The binding site on this ABM domain-containing protein from an Actinomycetes bacterium posed a problem of mixed chemistry. A largely nonpolar helical face, interrupted by glutamines, lay beside loops bearing exposed backbone and charged groups. An antibody Fv had to cover the nonpolar surface without leaving polar groups unpaired. All structures and binding outcomes described here came from a predictive model rather than from experiment.

Target sequence: MILIAGSFPVDGTKREAIIEATSAVRVATLAEDGCFEYRFSFACDDDNTVLIFEEWRDQEALTAHFSTPHLAAFQGQMVQFLVGAPSIDRYEASSKGTLR

Starting Fv: VH: EVQLQQSGPELVKPGASVKVSCKASGYTFTSNIMYWVKQSHGKSLEWIGYINPDIGVISYNQKFKGKATLTVDKSSSTAFMHLNSLTSEDSAVYYCARDGYDGDTVNSYWGQGTSVTVSS VL: DIVLTQSPASLAVSLGQRATISCKASQSESGFFAPIMNWYQQKPGQPPKLLIYAASHRTSAIPARFSGSGSGTDFTLNIHPVQEEDAATYYCQQSDGLLSTFGGGTKLEIK

Modelled complex:
Amino acid sequence: MILIAGSFPVDGTKREAIIEATSAVRVATLAEDGCFEYRFSFACDDDNTVLIFEEWRDQEALTAHFSTPHLAAFQGQMVQFLVGAPSIDRYEASSKGTLR
Amino acid sequence: EVQLQQSGPELVKPGASVKVSCKASGYTFTSNIMYWVKQSHGKSLEWIGYINPDIGVISYNQKFKGKATLTVDKSSSTAFMHLNSLTSEDSAVYYCARDGYDGDTVNSYWGQGTSVTVSS
Amino acid sequence: DIVLTQSPASLAVSLGQRATISCKASQSESGFFAPIMNWYQQKPGQPPKLLIYAASHRTSAIPARFSGSGSGTDFTLNIHPVQEEDAATYYCQQSDGLLSTFGGGTKLEIK
Repeated sequence: MILIAGSFPVDGTKREAIIEATSAVRVATLAEDGCFEYRFSFACDDDNTVLIFEEWRDQEALTAHFSTPHLAAFQGQMVQFLVGAPSIDRYEASSKGTLR
Repeated sequence: EVQLQQSGPELVKPGASVKVSCKASGYTFTSNIMYWVKQSHGKSLEWIGYINPDIGVISYNQKFKGKATLTVDKSSSTAFMHLNSLTSEDSAVYYCARDGYDGDTVNSYWGQGTSVTVSS
Repeated sequence: DIVLTQSPASLAVSLGQRATISCKASQSESGFFAPIMNWYQQKPGQPPKLLIYAASHRTSAIPARFSGSGSGTDFTLNIHPVQEEDAATYYCQQSDGLLSTFGGGTKLEIK
């Protein structure tokens, strides 16, 4: 399982446009084969930070995601809100279970 | 119709500066990022950087930091690229380009190019 | 930094045949959220024109004889059947929305 976690420094005055763009790409991405989670959030303590969390079955599924038209459209929209470089990391998880 | 009209050719001496303009029409100037690209004769395209004309955020290719300065004038819908301390290696065609997604289609719009020739 | 390696640097193809152009991307771990592969056509004296975005999706008004394929680091542009107006230089381009890089180009000639 591949996990993606990251942050986007944004112009938080664009909140409604950011929500619209991220909601559109989330709906399309959740329909992809091997996508288990694809969620954006604003940071609780910073209106100018958008967080992303993704769960992918394997690297093949994630690599296929990079060739989708909805991701290309989203990246074009999101660059308009960025005030700096995103920080996004990839993790390989051996297992997933409930915390308890 | 989206159009990017660039300023005319420049012939300049080494050490001089040049300012290339790119006037946008046919869309809301602040709704899309403006990219700048260099193409030396017989060579590939090199990305210089971009500017967000809405909020003024700029990103440069590391190779062009200190060489190029990107600005916009919102009132005239015009993007500018300033090149300083010119050498013969700066002789090229320079393009402005708007990438973007228009509803459910993807298009790319390029200026016609501005030739900069640095000669002694 | 992402490096794009195109091959071949040039090719000559007979009218009506297939032209195949390869682009191989290096991988980058630094802060990029998704590399998107695009293909451009450039004719002499003209700016580049976007043909294919997101590896395989044609832009509007681009004929079906242009097709893109590939994923990961290995991408291909196919032109079939090749026509006289397809004589041009073709560039792959990778963008993550912040950084962009171009391949070295592939010159297509019609023999």

Antibody residues are marked VH or VL and numbered sequentially along each chain; unmarked residues belong to the target. Each design was compared with its parent, the best design up to that point.

## Design 1: VH 50 and VL 57

VH Tyr50Phe with VL His57Tyr left predicted binding essentially unchanged. The new rings kept the old contacts, VH Phe50 in CDR-H2 against Val79 and VL Tyr57 in CDR-L2 against Pro69, suggesting that the hydroxyl of VH Tyr50 contributed little. The parent was retained.

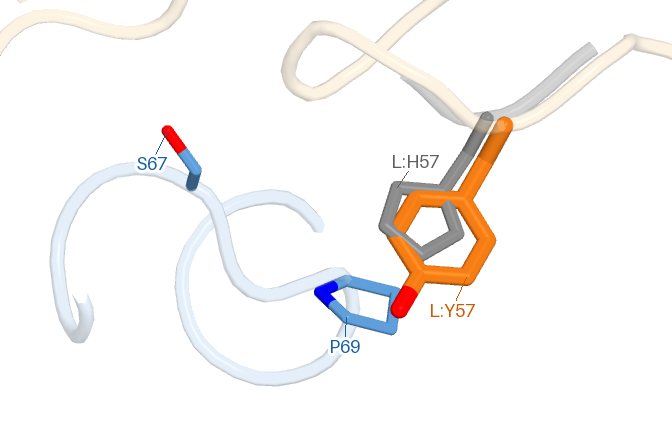
VL His57Tyr near Ser67 and Pro69, with the old side chain gray, the new one orange and target residues blue. In every panel, a dashed line is a polar contact in that particular model; the description keeps to bonds found in a majority of the models.

## Design 2: VH 54

VH Asp54Leu was strongly disfavored by the calculation and was dropped. The CDR-H2 aspartate had formed a salt bridge with Lys14; with leucine, the complex could not be placed reliably. Leucine is similar in size but uncharged, so the missing charge pair was the likely cause.

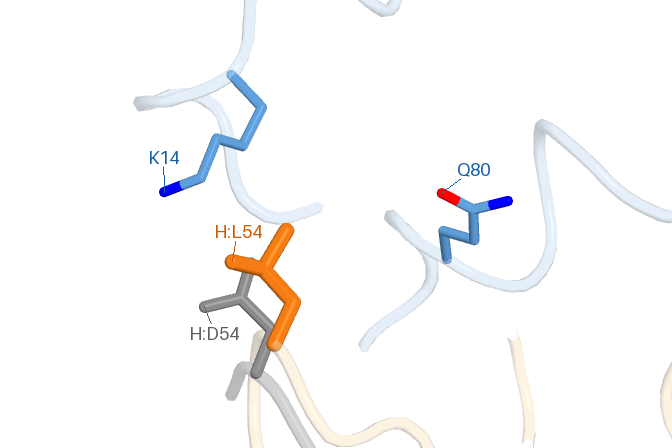
VH Asp54Leu beside Lys14 and Gln80.

## Design 3: VH 52 and VH 101

VH Asn52Pro with VH Tyr101Phe was predicted to weaken binding. VH Asn52 had hydrogen-bonded to the backbone of Gln80, whereas proline, which has no donor, only grazed Val79. In CDR-H3, the ring's contact shifted from Gly76 to Ala73. The lost hydrogen bond was a plausible cause, though neither substitution was tested alone. Both were discarded.

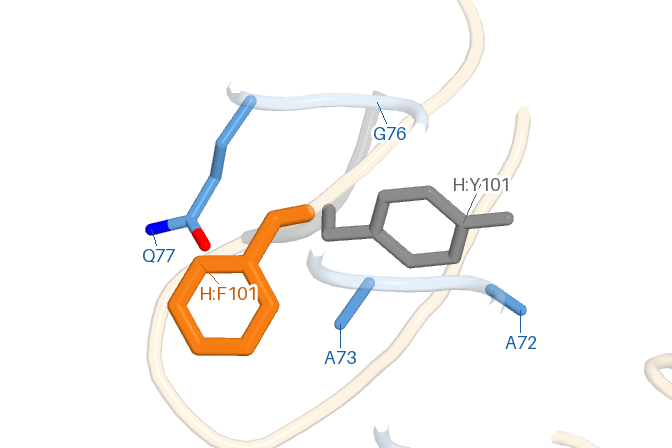
VH Tyr101Phe near Ala72, Ala73, Gly76 and Gln77.

## Design 4: VH 32 and VL 33

Combining VH Asn32Gln and VL Phe33Thr gave no clear predicted gain or loss. In CDR-H1, the longer glutamine hydrogen-bonded to Gln80, which asparagine had only brushed. In CDR-L1, threonine gave up the ring's packing against Phe8, Gln75 and Ile88 and merely skimmed Phe66. The effects may have canceled, and the parent stood.

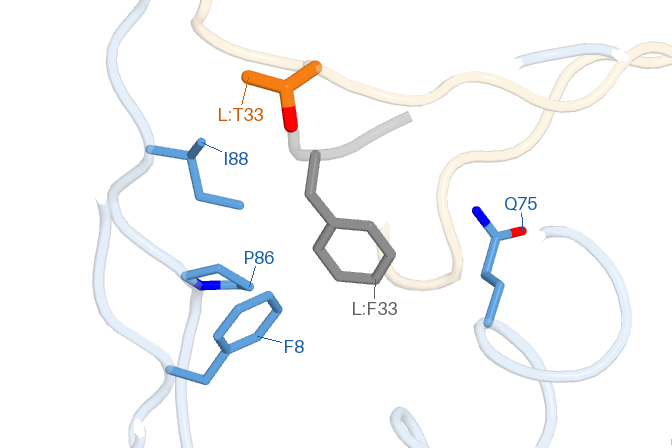
VL Phe33Thr near Phe8, Gln75, Pro86 and Ile88.

## Design 5: VH 50

VH Tyr50Ile made little difference to predicted binding and was not kept. Tyrosine had rested on Val79, which the shorter isoleucine scarcely reached. Together with the earlier phenylalanine, this suggested a position tolerant of different hydrophobic shapes.

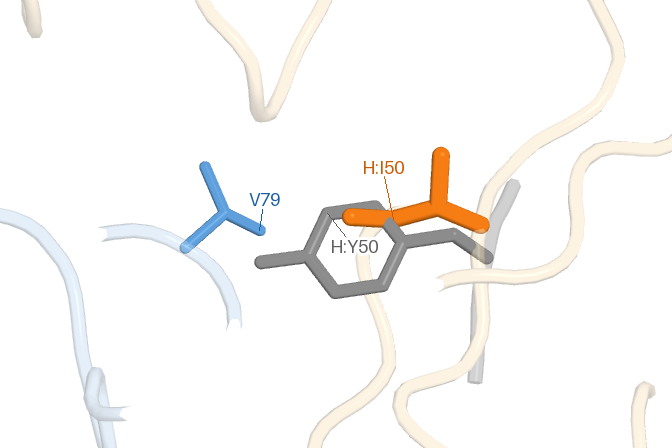
VH Tyr50Ile beside Val79.

## Design 6: VH 55

Predicted binding was weaker with VH Ile55Pro, which was set aside. Isoleucine had packed against Asp11, while proline made only glancing contact with Asp11 and Lys14. The neighboring VH Asp54 also exchanged its salt bridge to Lys14 for a hydrogen bond involving backbone. Proline restricts backbone geometry and may have turned the aspartate away from its partner charge.

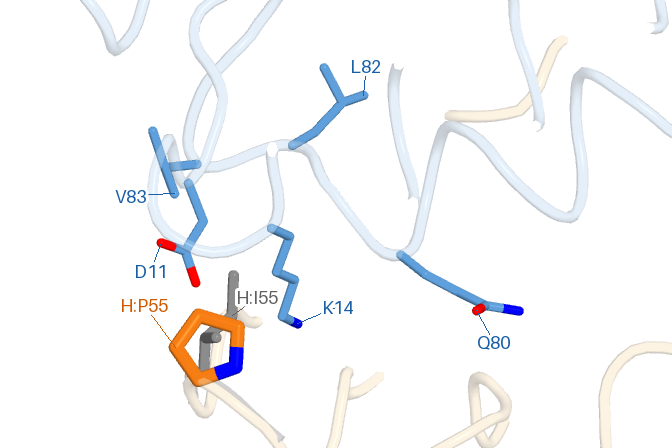
VH Ile55Pro near Asp11, Lys14, Gln80, Leu82 and Val83.

## Design 7: VL 36 and VL 98

VL Ile36Arg with VL Leu98Thr produced a large predicted loss, and neither was kept. VL Ile36 in CDR-L1 had covered Leu71 and Ala72, and VL Leu98 in CDR-L3 had covered Ala85 and Pro86. The variant yielded no dependable bound structure. A charge and a small polar group probably suited these nonpolar patches poorly, but their effects could not be separated.

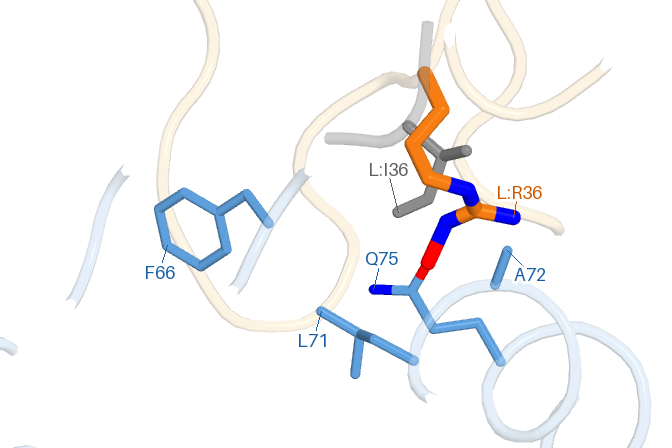
VL Ile36Arg near Phe66, Leu71, Ala72 and Gln75.

## Design 8: VH 32 and VH 57

The calculation favored VH Asn32Val with VH Val57Phe, and this design became the parent. VH Val32, like the asparagine, hardly met Gln80. In CDR-H2, VH Val57 had reached only Val83, but phenylalanine spread across Leu82, Val83 and Gly84. VL Phe32 also gained contact with Ala85. A flat ring can lie close to the exposed backbone at a glycine, making the broader packing a likely, though unisolated, source of the gain.

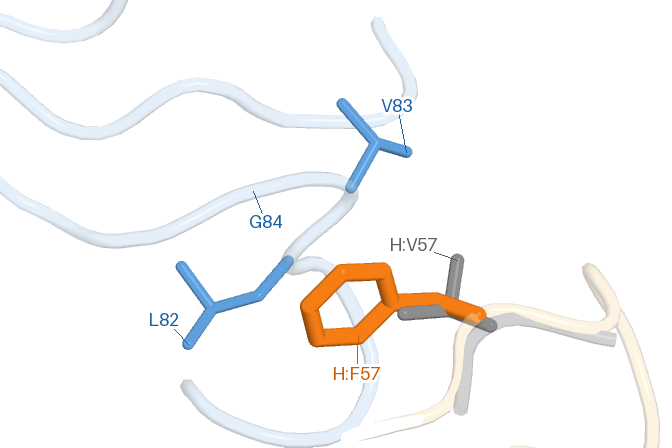
VH Val57Phe against Leu82, Val83 and Gly84.

## Design 9: VH 103 and VL 33

VH Gly103Val with VL Phe33Trp was predicted to strengthen binding, and both were carried forward. In the parent, VL Phe33 had contacted Phe8, Gln75, Met78, Leu82 and Pro86. Tryptophan exchanged Leu82 for Phe74 and Ile88, its larger ring apparently filling this mostly hydrophobic pocket better. In CDR-H3, valine lightly touched Pro69, His70 and Ala73 where glycine had made no persistent contact, and VH Asp104 settled against Pro69. Either substitution could have contributed.

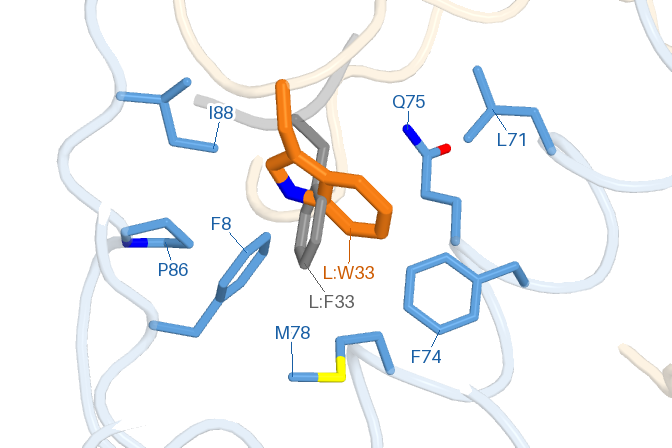
VL Phe33Trp among Phe8, Leu71, Phe74, Gln75, Met78, Pro86 and Ile88.

## Design 10: VH 54 and VL 53

With VH Asp54Leu and VL Tyr53Asn, the Fv was much less likely to bind, by the model. Leucine again removed the Lys14 salt bridge. The framework residue VL Tyr53 had lain against Pro69, whereas asparagine only skirted Pro69 and Ala72. VH contacts with Asp11, Pro69 and Ala72 also disappeared, and a new salt bridge from VL Glu29 to Arg90 did not compensate. Since VH Asp54Leu alone had caused a large predicted loss, the asparagine's share was uncertain. The pair was rejected.

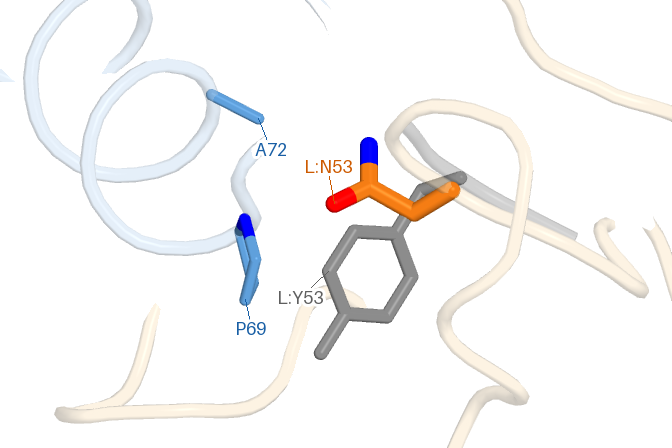
VL Tyr53Asn beside Pro69 and Ala72.

## Design 11: VL 32

VL Phe32His gave a predicted gain and supplied the next parent. The CDR-L1 phenylalanine had packed on Pro86; histidine lay against Ala85 instead, and VH Ile55 picked up Phe81. A smaller, more polar ring may have suited this loop, but the contacts did not clearly explain the result.

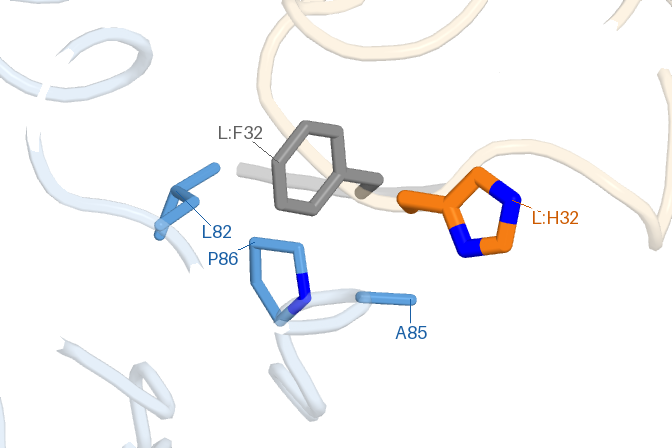
VL Phe32His near Leu82, Ala85 and Pro86.

## Design 12: VH 106 and VL 34

VH Val106Met with VL Ala34Asn was disfavored by the calculation and abandoned. Methionine in CDR-H3 lost valine's contact with Ala72. Asparagine in CDR-L1 still met Phe66 but lacked alanine's backbone hydrogen bond to Gln75. Although VL Ile36 and VL Ser95 gained contacts with Gln75, VH Asp104 left Pro69 and His70, and VL His32 left Ala85. One or both larger side chains may have shifted a close-fitting interface.

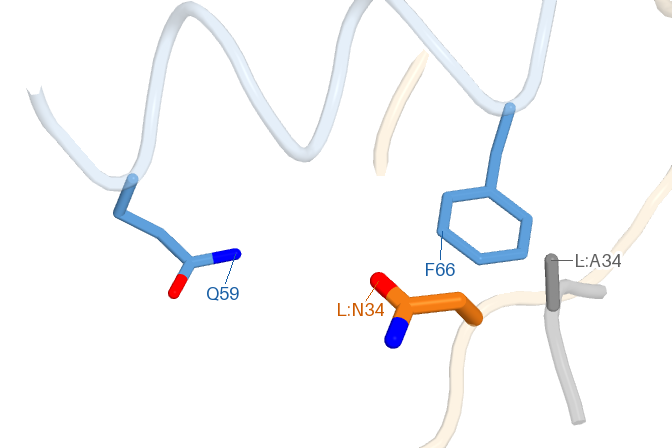
VL Ala34Asn near Gln59 and Phe66, with the parent superimposed on the new pose.

## Design 13: VH 102 and VL 53

Predicted binding held roughly level with VH Asp102Gly and VL Tyr53Phe, so the parent remained. The CDR-H3 aspartate had been marginal to Ala73 and Gln77, and glycine was equally marginal to Ala73. Phenylalanine preserved the Pro69 contact and added Ala72, suggesting that the ring mattered more than its hydroxyl.

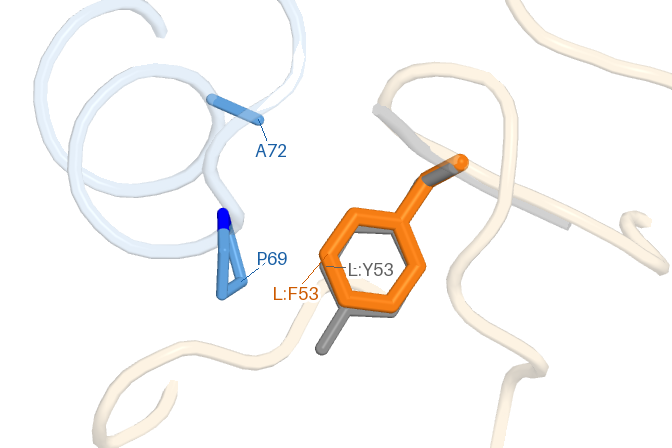
VL Tyr53Phe against Pro69 and Ala72.

## Design 14: VL 54 and VL 98

VL Ala54Tyr with VL Leu98Ala made predicted binding far weaker, and neither was adopted. The CDR-L2 alanine had fitted against Ser67, while the bulky tyrosine met Ala72 instead. Shortening VL Leu98 kept Ala85 but surrendered Leu82 and Pro86. VH contacts with Pro69, His70 and Phe81 were also lost. Crowding at one position, an unfilled space at the other, or both could have been responsible.

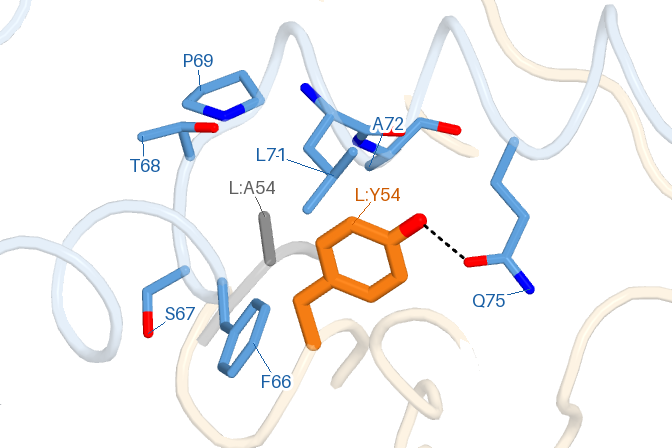
VL Ala54Tyr near Phe66, Ser67, Thr68, Pro69, Leu71, Ala72 and Gln75.

## Design 15: VH 104

VH Asp104Tyr left the Fv less likely to bind, by the model, and was not retained. Aspartate had packed against Pro69 and His70. Tyrosine kept His70 but traded Pro69 for Ala28, while VL His57 gained a hydrogen bond to the Ser67 backbone. The compact acid may have fitted the start of the helix better, although the contacts left the reason open.

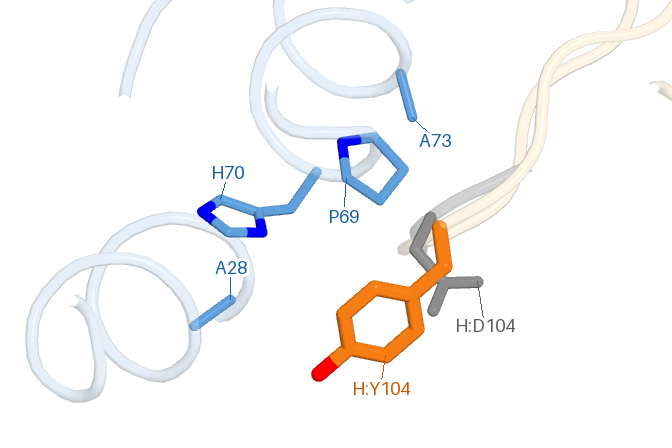
VH Asp104Tyr near Ala28, Pro69, His70 and Ala73.

## What the predictions favored

Design 11 was the best overall, with a confidently modeled interface and much stronger predicted binding than the starting Fv. It carried VH Asn32Val, VH Val57Phe, VH Gly103Val, VL Phe32His and VL Phe33Trp.

Final Fv: VH: EVQLQQSGPELVKPGASVKVSCKASGYTFTSVIMYWVKQSHGKSLEWIGYINPDIGFISYNQKFKGKATLTVDKSSSTAFMHLNSLTSEDSAVYYCARDGYDVDTVNSYWGQGTSVTVSS VL: DIVLTQSPASLAVSLGQRATISCKASQSESGHWAPIMNWYQQKPGQPPKLLIYAASHRTSAIPARFSGSGSGTDFTLNIHPVQEEDAATYYCQQSDGLLSTFGGGTKLEIK

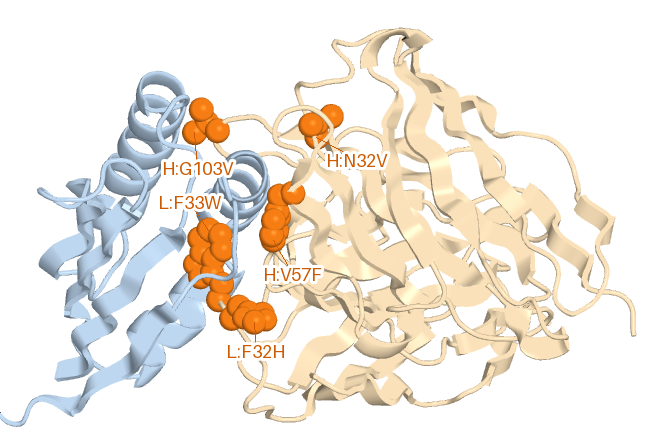
The final complex, with the target pale blue, the Fv pale orange and side chains that differ from the start as orange spheres.

The predictions favored broad nonpolar packing held in place by polar anchors. Large aromatics suited VH 57, over Leu82 to Gly84, and VL 33, in the pocket lined by Phe8, Phe74, Met78 and Ile88, although each arrived with a second substitution. Histidine was preferred to phenylalanine at VL 32, and aspartate to tyrosine at VH 104. The clearest anchor was the acid at VH 54 facing Lys14, alongside hydrogen bonds from VH Asn52 to the Gln80 backbone and from the VL Ala34 backbone to Gln75. VH 50 tolerated several hydrophobic side chains.

The calculations argued against removing the VH 54 charge or placing proline at VH 55. On evidence from paired substitutions only, they also favored avoiding proline at VH 52, keeping aliphatic side chains at VL 36 and VL 98 and a ring at VL 53, and adding no bulk at VL 34, VL 54 or VH 106.